# Redesigning an antibody against a Trm112 family protein

The target is a Trm112 family protein from Pseudomonadota.

Target sequence: MDTKHLDMIVCPVTKSPLQHLDSERLAQMNTAIDAGGVHNHAEQSVSESLGEALVTHDGRVIYPIVDGIPILLEEESIDWNQIVE

Starting antibody Fv, with heavy (H:) and light (L:) chains each numbered sequentially: VH: QVQLVQSGAEVKETGESLNISCKVSGNSSTYNWISWVRQMPGNGLEWMGRILPGNSATNYRPSFQGHVTISADKSTSTAYLQWRSLKASDTAMYYCARRDFEIDPETYTLTIYAIWGQGTMVTVSS VL: EIVMTQSPLTLPVTPGAPASISCRSSQSIKEIGGLIFLDWYLQKPGQSPQLLIYLASNRVSGVPDRFSGSGSGTDFTLKISRVEAEDVGVYYCMQIGRPPDFGQGTRLEIK

Predicted structure:
Amino acid sequence: MDTKHLDMIVCPVTKSPLQHLDSERLAQMNTAIDAGGVHNHAEQSVSESLGEALVTHDGRVIYPIVDGIPILLEEESIDWNQIVE
Amino acid sequence: QVQLVQSGAEVKETGESLNISCKVSGNSSTYNWISWVRQMPGNGLEWMGRILPGNSATNYRPSFQGHVTISADKSTSTAYLQWRSLKASDTAMYYCARRDFEIDPETYTLTIYAIWGQGTMVTVSS
Amino acid sequence: EIVMTQSPLTLPVTPGAPASISCRSSQSIKEIGGLIFLDWYLQKPGQSPQLLIYLASNRVSGVPDRFSGSGSGTDFTLKISRVEAEDVGVYYCMQIGRPPDFGQGTRLEIK
């Protein structure tokens, strides 16, 4: 995702700035997704690994990027606390 | 105004190597996927694979995995499609393409654009 | 892999008449947050493909409003309310799955 777009967008819920989810945390998330225990805010199962994601600066709220397009919808967001336990 | 400019037509023989290019001009972003698409003579479009130049992540259609290599050079804003050993069945038109988007910062309205290169004709004779 | 099947493969149309192109997939098309990841392309004779409709139903800027896309799940349709001579070419649906792929194409012809 282009850095120009990152400067223009914020979390749609908290209005916090967004940054790319780093490769280490993305790999941890994908491991958890592959294990089948990850749900989005709408309580739908997340079944596909992510190639990219955005995260709030506090590291808590994750938005998927699909085909280079950020999915900035609360219902599709993922709480990082699911990943770290 | 982003443009994808591809390298010129190629006439090759089976077994030869080939590297064709797709240069991005106008926007130097390394975080937009660049896809390669094959069109065999008289046939439809086939998605081959893609690369994200910023981190070199690649995805391949399984039928092309191992037959071609997709790479990019960030310093020249250029993506590449490479064969180590061409087959006669590689005779085709090859396109690169990039999917861009805009998000309205107030409404979050999503607008999508596609940018295609002009194509590179590759002819492989036996 | 998801197989994309278009019908008809060739579509001769009288100028001014409506046209309808079907695209069916072997599995449900990726949908996230109401966004349906299916696109329609037109390849005019001798040209590179161009995007007409994105995310099933959204026209690219500059595409005439006689073009419309619809559908969900496995069934998608591109409609042209009044075909014009400039509409001649091959129309492709494309899904963004694993892997992405195109339908086999529908050749629109003026009869």
């Amino acid at each position: 995702m282009d850095t120009k777009h990152l400067d223009m967008i914020v979390c749609p819920v908290t209005k916090s700035p967004l940054q790319h989810l780093d490769s280490e945390r993305l790999a941890q998330m994908n491991t958890a997704i592959d294990a089948g225990g990850v749900h989005n805010h709408a309580e739908q199962s997340v079944s596909e690994s992510l190639g990219e994601a955005l995260v709030t600066h506090d590291g808590r709220v994750i938005y998927p990027i699909v085909d280079g397009i950020p999915i900035l919808l609360e219902e599709e967001s993922i709480d990082w606390n699911q990943i770290v336990e | 105004q982003v443009q994808l400019v591809q390298s010129g037509a190629e006439v090759k023989e089976t077994g030869e190597s080939l590297n064709i290019s797709c240069k991005v001009s106008g926007n130097s972003s390394t975080y937009n996927w660049i896809s390669w698409v094959r069109q065999m003579p008289g046939n439809g479009l086939e998605w081959m694979g893609r690369i994200l130049p910023g981190n070199s992540a690649t995805n391949y259609r399984p039928s092309f995995q191992g037959h071609v290599t997709i790479s990019a050079d960030k310093s020249t804003s250029t993506a590449y499609l490479q064969w180590r050993s061409l087959k006669a069945s590689d005779t085709a038109m090859y396109y690169c393409a990039r999917r861009d988007f805009e998000i309205d910062p107030e409404t979050y309205t999503l607008t999508i654009y596609a940018i295609w290169g002009q194509g590179t004709m590759v002819t492989v004779s036996s | 892999e998801i197989v994309m099947t278009q019908s008809p493969l060739t579509l001769p149309v009288t100028p001014g008449a409506p046209a309808s192109i079907s695209c069916r997939s072997s599995q449900s098309i990726k949908e996230i947050g109401g966004l349906i990841f299916l696109d329609w392309y037109l390849q005019k004779p001798g040209q590179s493909p161009q995007l007409l409709i994105y995310l099933a139903s959204n026209r690219v800027s500059g595409v005439p409003d006689r073009f419309s896309g619809s559908g969900s799940g496995t069934d998608f349709t591109l409609k042209i309310s009044r075909v014009e001579a400039e509409d001649v070419g091959v129309y492709y649906c494309m899904q963004i799955g694993r892997p992405p792929d195109f339908g086999q194409g529908t050749r629109l012809e003026i009869k």

All structures and binding effects here are computed predictions, and however plausible, none has been measured.

## Round 1: H:Asn32

Swapping H:asparagine 32 to tyrosine is predicted to leave binding about the same. The asparagine, in CDR-H1, has no consistent contact with the target. The longer tyrosine lies against the target's Asp2 and hydrogen-bonds to its His5, but new contacts need not add up to a net gain. The starting design stays in place.

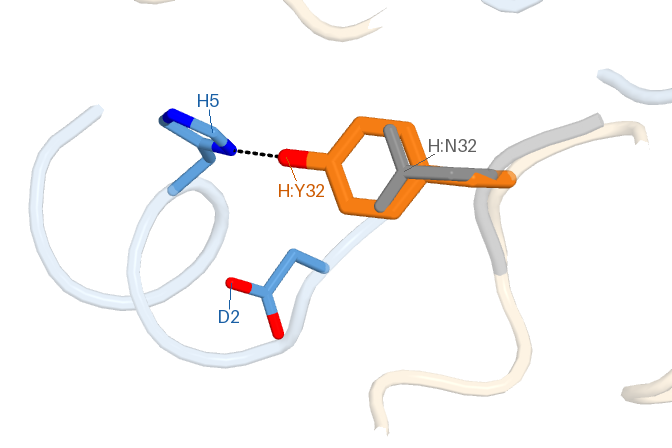
H:asparagine 32 to tyrosine near target Asp2 and His5, with the old side chain in gray, the new one in orange and target residues in blue. These views use one predicted model apiece and draw its polar contacts as dashes; the description keeps to bonds found in a majority of the models.

## Round 2: H:Ser29

The calculation is indifferent to changing H:serine 29 to arginine. Neither side chain holds on to the target from this CDR-H1 position. A positive charge might seem useful near the target's acidic Asp2 and Asp7, but no salt bridge forms, and the serine stays.

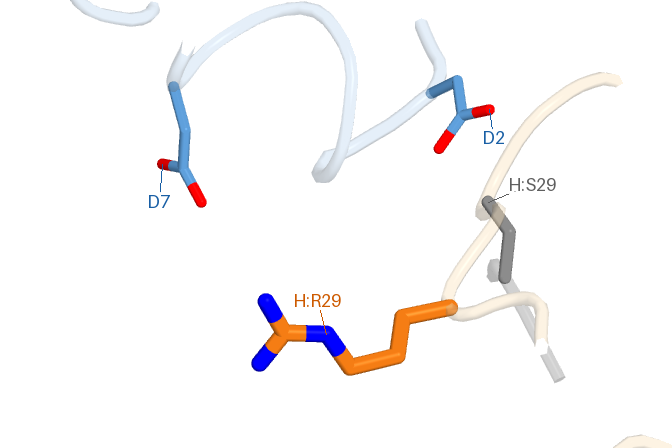
H:serine 29 to arginine, shown with target Asp2 and Asp7.

## Round 3: L:Gly33

Changing L:glycine 33 to aspartate is predicted to diminish binding. The glycine, in CDR-L1, hydrogen-bonds through its backbone to the target's Glu76. With aspartate there, the antibody can no longer be placed on the target with confidence, so any explanation is an inference. Glycine fits tight spaces and allows backbone angles that other residues resist, and this loop may need either property. A negative charge beside Glu76 could add to the trouble. The swap is dropped.

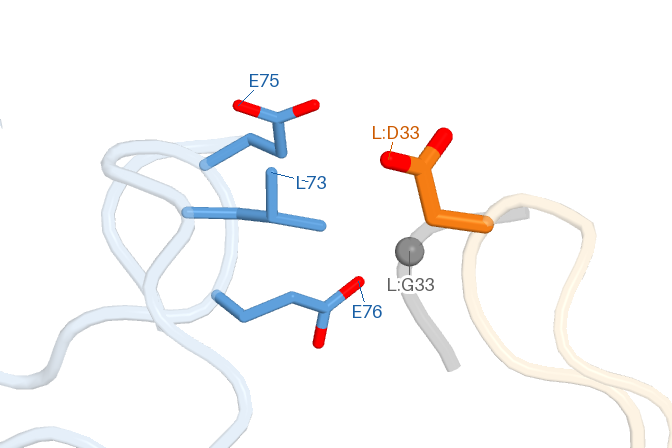
L:glycine 33 to aspartate, shown with target Leu73, Glu75 and Glu76.

## Round 4: H:Ser29 and L:Gly33

This round pairs H:serine 29 to threonine with L:glycine 33 to leucine, and the predicted effect is negative. Again the binding geometry is uncertain. The two swaps cannot be separated, although H:Ser29 has no stable contact to lose and has already tolerated arginine, whereas L:Gly33 supplies the bond to the target's Glu76. Leucine is uncharged, so if position 33 is responsible, crowding or backbone strain would explain both rounds better than repulsion alone. Neither swap is kept.

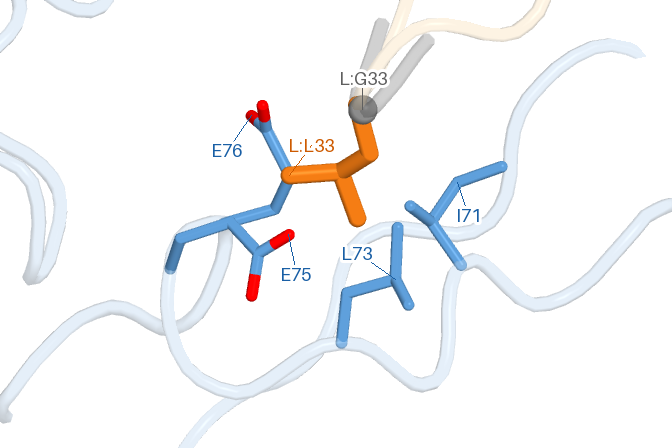
L:glycine 33 to leucine, overlaid on the earlier design's pose, with target Ile71, Leu73, Glu75 and Glu76.

## Round 5: H:Tyr31

With H:tyrosine 31 to lysine, predicted binding is essentially unchanged. The tyrosine in CDR-H1 makes no lasting contact at this stage, while the lysine rests against the target's His20. That extra touch seems to be worth little, and the starting design remains the best design so far.

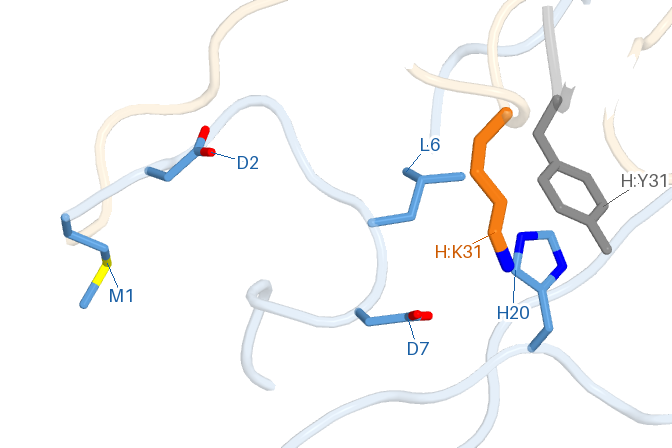
H:tyrosine 31 to lysine, shown with target Met1, Asp2 and His20.

## Round 6: H:Pro105 and L:Ile96

Together, H:proline 105 to alanine and L:isoleucine 96 to tyrosine are predicted to boost binding. In CDR-H3, the proline sits against the target's Met8, which the smaller alanine only grazes. In CDR-L3, the tyrosine leans on the target's Asp67, just as the isoleucine does. Nearby, L:Lys30 trades its salt bridge with target Glu48 for one with Asp67.

Removing a proline may let CDR-H3 relax, and the larger tyrosine may help organize the pocket around Asp67, but neither swap can take the credit alone. Both are carried forward in the new best design so far.

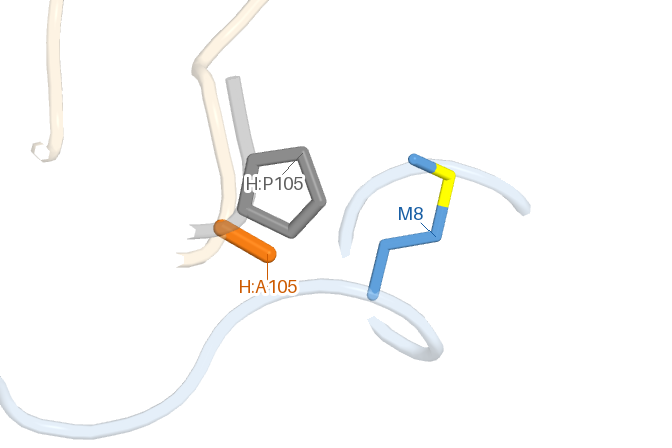
H:proline 105 to alanine, shown with target Met8.

## Round 7: H:Tyr108 and L:Tyr96

A variant combining H:tyrosine 108 to glycine with L:tyrosine 96 to isoleucine is inferior by the score. In the best design so far, H:Tyr108 of CDR-H3 hydrogen-bonds to the backbone of the target's Val10 and lies against its Pro12 and Leu72. Glycine has no side chain to do that work and makes the loop more flexible. The second swap undoes part of round 6, beside target Asp67. The variant has no reliable modelled pose, and either change could be at fault, so both tyrosines stay.

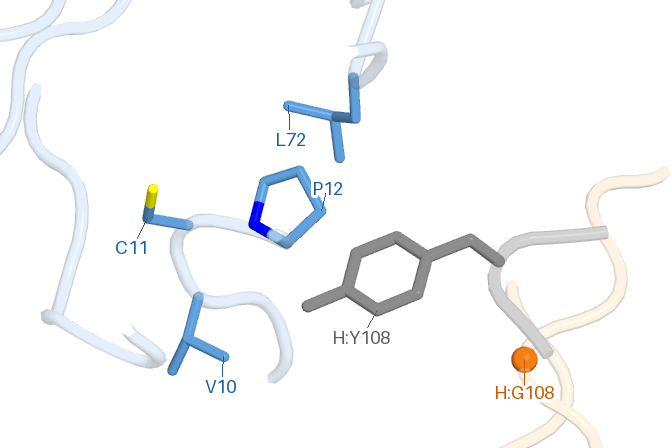
H:tyrosine 108 to glycine, overlaid on the earlier design's pose, with target Val10, Pro12 and Leu72.

## Round 8: H:Arg50 and H:Arg99

The swaps H:arginine 50 to glycine and H:arginine 99 to tyrosine are strongly disfavored by the calculation. H:Arg50, in CDR-H2, forms a salt bridge with the target's Asp67. H:Arg99, in CDR-H3, does so too in the starting design, though by now it only brushes target Asp67 and Ile69. The variant's position on the target is uncertain, but removing two positive charges around that aspartate plausibly leaves it poorly compensated. Both arginines are retained.

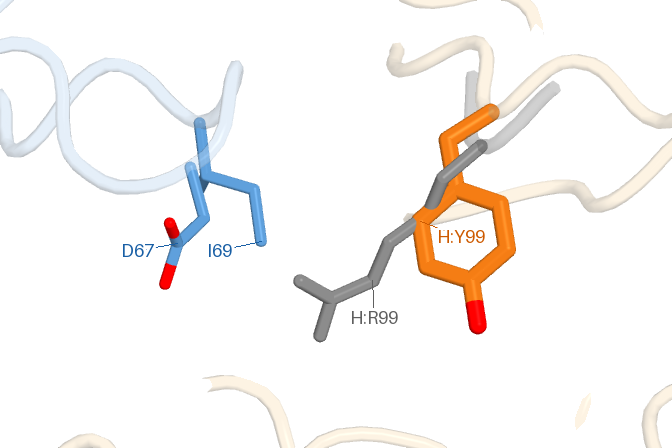
H:arginine 99 to tyrosine, shown with target Asp67 and Ile69.

## Round 9: H:Asn32

H:asparagine 32 to tyrosine, now tried on the round 6 design, has a neutral predicted effect. The asparagine makes glancing contact with the target's Met1 and Asp2. The tyrosine settles against Asp2, while H:Ile103 loses its contact with target Ile9. As in round 1, reaching toward the target's N-terminus from here brings no net benefit, and the swap is left out.

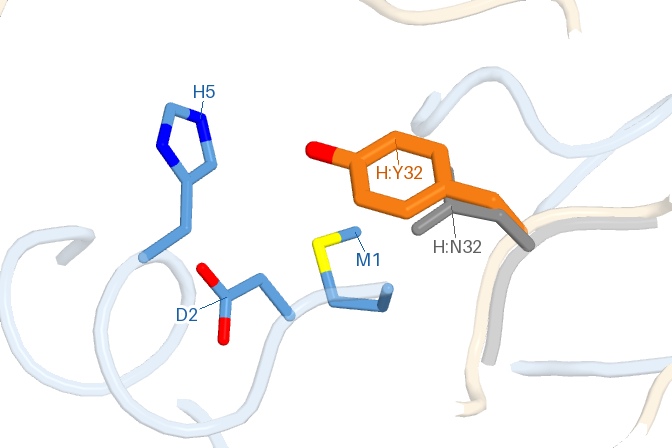
H:asparagine 32 to tyrosine, shown with target Met1, Asp2 and His5.

## Round 10: H:Tyr31 and H:Arg99

Combining H:tyrosine 31 to valine with H:arginine 99 to serine is predicted to diminish binding sharply. In the best design so far, H:Tyr31 has become engaged: its backbone hydrogen-bonds to the backbone of the target's Met1, and it nestles against Met1 and His20. Valine has much less reach, and serine removes the positive charge near target Asp67.

No dependable pose emerges. This round and round 8 both remove H:Arg99, which hints that it matters more than its light contacts suggest, though it is never changed alone. The pair is discarded.

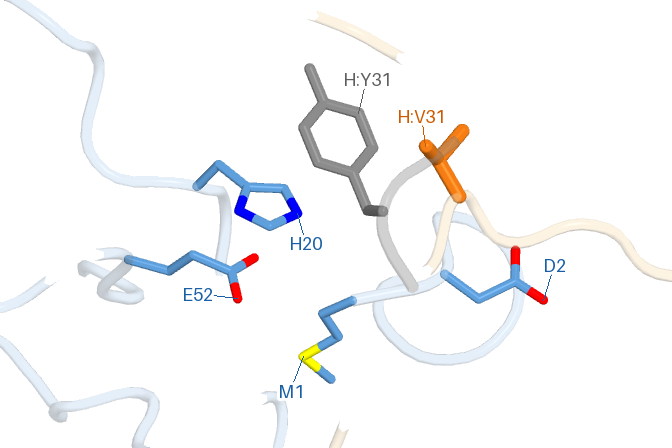
H:tyrosine 31 to valine, overlaid on the earlier design's pose, with target Met1, Asp2, His20 and Glu52.

## Round 11: L:Phe37

Changing L:phenylalanine 37 to tyrosine comes out about even by the score. This CDR-L1 ring covers the target's Val66, Asp67 and Ile69. Tyrosine keeps those contacts and adds a hydrogen bond to the Val66 backbone, and L:Leu55 also comes to rest on target Ile69. A hydroxyl has to give up water to make such a bond, which may cancel the gain. The phenylalanine stays.

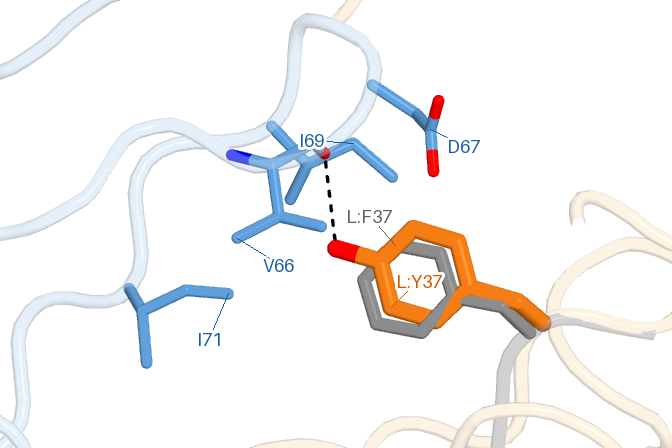
L:phenylalanine 37 to tyrosine, shown with target Val66, Asp67 and Ile69.

## Round 12: H:Tyr113

The swap H:tyrosine 113 to glutamate is favored by the calculation. Neither residue, near the base of CDR-H3, makes a stable contact with the target, so direct contacts do not explain the result.

The changes appear elsewhere. H:Trp33 meets target Asp67, H:Asn55 hydrogen-bonds to the backbone of target Gly51, and H:Ile103 meets target His5. Meanwhile H:Tyr108 leaves target Pro12 and H:Leu110 leaves target Ile69. The glutamate may alter how the loop is supported. It joins the best design so far.

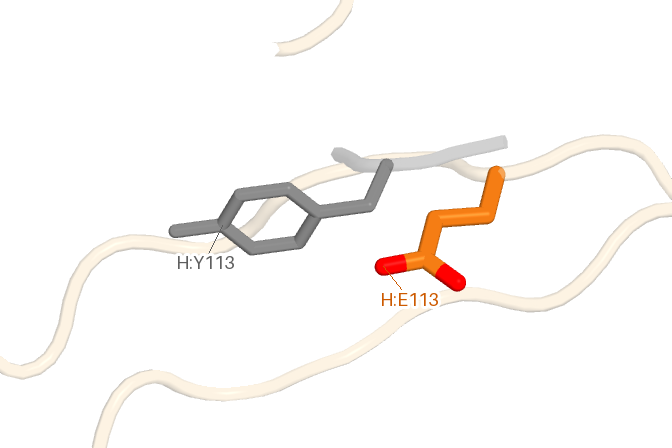
H:tyrosine 113 to glutamate, with no target residue close enough to be drawn.

## Round 13: H:Phe101

For H:phenylalanine 101 to threonine, the predicted effect is positive. The phenylalanine in CDR-H3 touches the target's Met1, His5, Ile69 and Pro70, and its backbone hydrogen-bonds to His5. Threonine gives these up and bonds to the backbone of target Gly68.

Its neighbors gain as well. H:Arg99 hydrogen-bonds to the target's Asp67 backbone, H:Glu102 hydrogen-bonds to target His5, and H:Ile103 packs against target Pro70. A small polar side chain may let CDR-H3 fit the target's loop more closely than a bulky ring does. The threonine is carried forward.

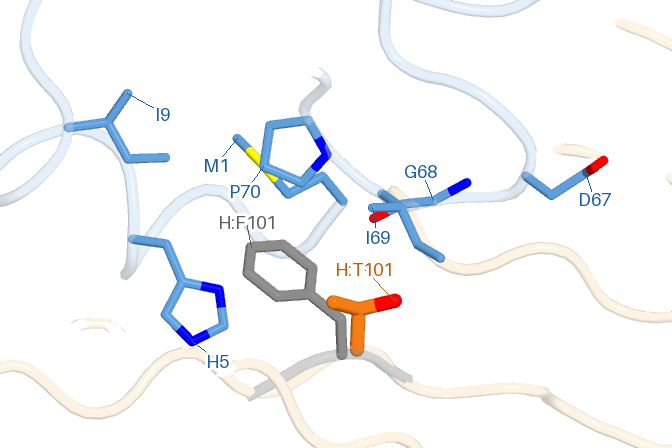
H:phenylalanine 101 to threonine, shown with target Met1, His5, Gly68, Ile69 and Pro70.

## Round 14: H:Ile103 and H:Tyr108

With H:isoleucine 103 to glycine and H:tyrosine 108 to aspartate, the design is far inferior by the score. The isoleucine fills space among the target's His5, Met8 and Pro70, and its backbone bonds to His5. Glycine only skims His5 and Met8. The tyrosine by now rests on target Met8 and hydrogen-bonds to its backbone, whereas aspartate finds no regular partner.

H:Leu110 shifts from target Ile69 to Pro70, and the salt bridges from H:Glu102 to target Lys4 and from L:Lys30 to target Glu48 disappear. Stripping large side chains from a largely nonpolar patch is a likely cause, though the share of each swap is unknown. Neither is adopted.

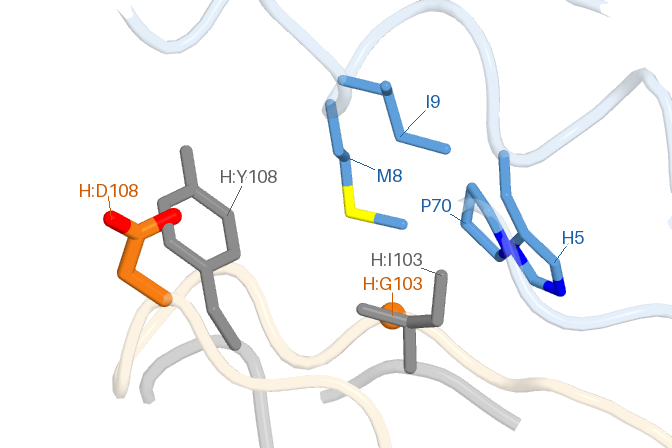
H:isoleucine 103 to glycine and H:tyrosine 108 to aspartate, shown with target His5, Met8, Ile9 and Pro70.

## Round 15: H:Ser29 and H:Tyr31

H:serine 29 to aspartate, together with H:tyrosine 31 to arginine, has a large negative predicted effect. The serine now sits against the target's Asp2. Aspartate hydrogen-bonds to the backbone of target Thr3, but it also brings two negative charges close together. Arginine preserves the backbone bond to target Met1 and the contacts with Thr3 and His20, but loses the packing against Met1. H:Ile103 gains target Ile9, while H:Glu102 loses its salt bridge to target Lys4.

Repulsion and poorer packing could both contribute. These positions accept other residues in rounds 2 and 5, but in those rounds the original residues have no firm contacts to lose. Both swaps are set aside.

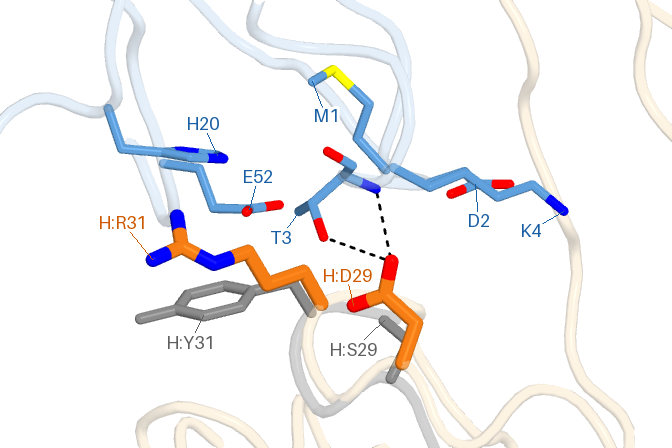
H:serine 29 to aspartate and H:tyrosine 31 to arginine, shown with target Met1, Asp2, Thr3 and His20.

## Round 16: L:Phe37

The calculation heavily disfavors L:phenylalanine 37 to methionine. Methionine still reaches the target's Asp67 and Ile69, but it loses Val66. Since tyrosine is tolerated here in round 11, the site appears to need a broad, rigid aromatic ring, which a flexible hydrophobic chain cannot replace. The best design so far keeps its phenylalanine.

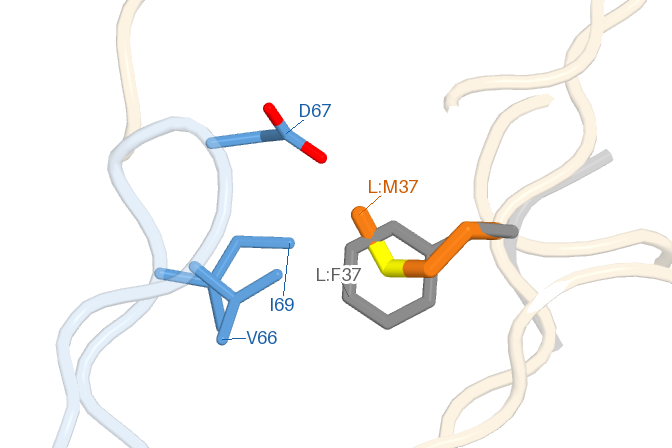
L:phenylalanine 37 to methionine, shown with target Val66, Asp67 and Ile69.

## Round 17: H:Tyr108 and L:Leu55

Pairing H:tyrosine 108 to proline with L:leucine 55 to phenylalanine is predicted to diminish binding greatly. Proline loses the tyrosine's packing and hydrogen bond at the target's Met8, and it constrains the CDR-H3 backbone. In CDR-L2, phenylalanine touches target Ile69 as leucine does. However, H:Leu110 and H:Ile112 both lose Ile69, and H:Arg99 loses its bond to the target's Asp67 backbone. The proline may distort the loop, or the larger ring may crowd it away. Neither swap is kept.

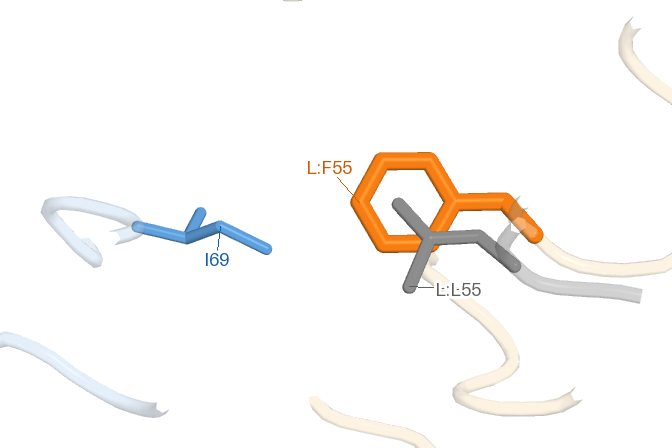
L:leucine 55 to phenylalanine, shown with target Ile69.

## Round 18: H:Trp33 and L:Ile32

The combination of H:tryptophan 33 to arginine and L:isoleucine 32 to tyrosine proves much inferior by the score. In CDR-H1, the tryptophan lies against the target's Gly51 and Asp67, and arginine exchanges this for a salt bridge with target Glu52. In CDR-L1, tyrosine touches the same target residues as isoleucine: Val66, Ile71 and Glu76.

H:Ile103 picks up target Ile9 and Leu72, and H:Tyr108 picks up Val10. But H:Ser29 leaves target Asp2, and H:Tyr31 and H:Asn55 lose their bonds to the target's Met1 and Gly51 backbones. The heavy chain seems to shift in a way the new salt bridge cannot repay, although either swap could be responsible. Both are dropped.

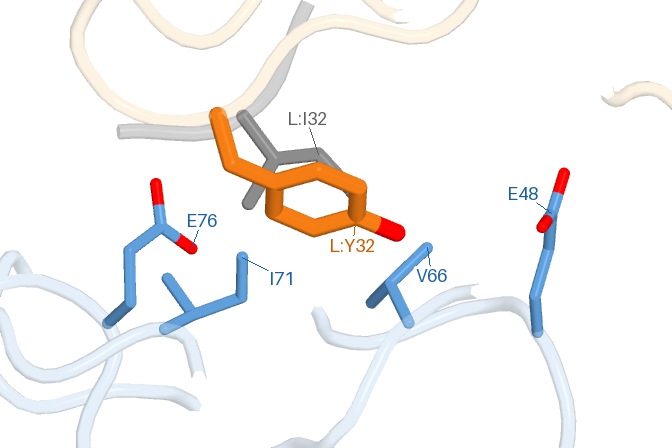
L:isoleucine 32 to tyrosine, shown with target Val66, Ile71 and Glu76.

## The resulting design

The best design overall comes from round 13. It carries H:proline 105 to alanine, L:isoleucine 96 to tyrosine, H:tyrosine 113 to glutamate and H:phenylalanine 101 to threonine. It is far superior to the starting antibody by the score, although confidence in its modelled interface is only moderate.

Final sequence: VH: QVQLVQSGAEVKETGESLNISCKVSGNSSTYNWISWVRQMPGNGLEWMGRILPGNSATNYRPSFQGHVTISADKSTSTAYLQWRSLKASDTAMYYCARRDTEIDAETYTLTIEAIWGQGTMVTVSS VL: EIVMTQSPLTLPVTPGAPASISCRSSQSIKEIGGLIFLDWYLQKPGQSPQLLIYLASNRVSGVPDRFSGSGSGTDFTLKISRVEAEDVGVYYCMQYGRPPDFGQGTRLEIK

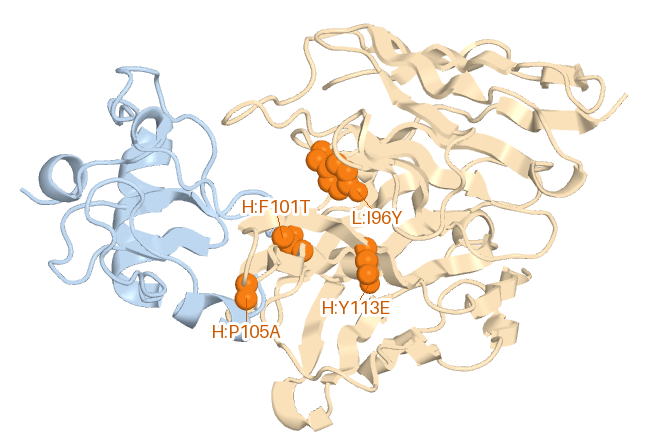
The whole final complex, with the target in pale blue, the antibody in pale orange and the side chains that differ from the start as orange spheres.

## What this target wants from a binder

The predictions favor a binder built around the target's loop from Val66 to Ile71. Its Asp67 takes positive partners, H:Arg50 and L:Lys30, while H:Arg99 and a small polar H:Thr101 hydrogen-bond to the loop's backbone. Its Ile69 is surrounded by the aliphatic L:Leu35, L:Leu55, H:Leu110 and H:Ile112. An aromatic ring at L:37 covers the loop, and this is among the clearest preferences because single swaps test it.

A second patch, around target His5, Met8 and Pro70, appears to suit the bulk of H:Ile103 and H:Tyr108, with H:Glu102 pairing with target Lys4. At the edges, the calculation favors keeping glycine at L:33 beside target Glu76. Paired swaps suggest, less firmly, keeping H:Tyr31 and H:Trp33. Glutamate at H:113 is favored without touching the target, and H:Ala105 and L:Tyr96 are supported only as a pair.

The predictions argue against removing the arginines near target Asp67, hollowing out the Met8 patch, giving L:33 a bulky or acidic side chain, or placing an acid beside target Asp2. An added hydrogen bond or salt bridge is no guarantee of better predicted binding, especially when it comes at the cost of packing that already fits.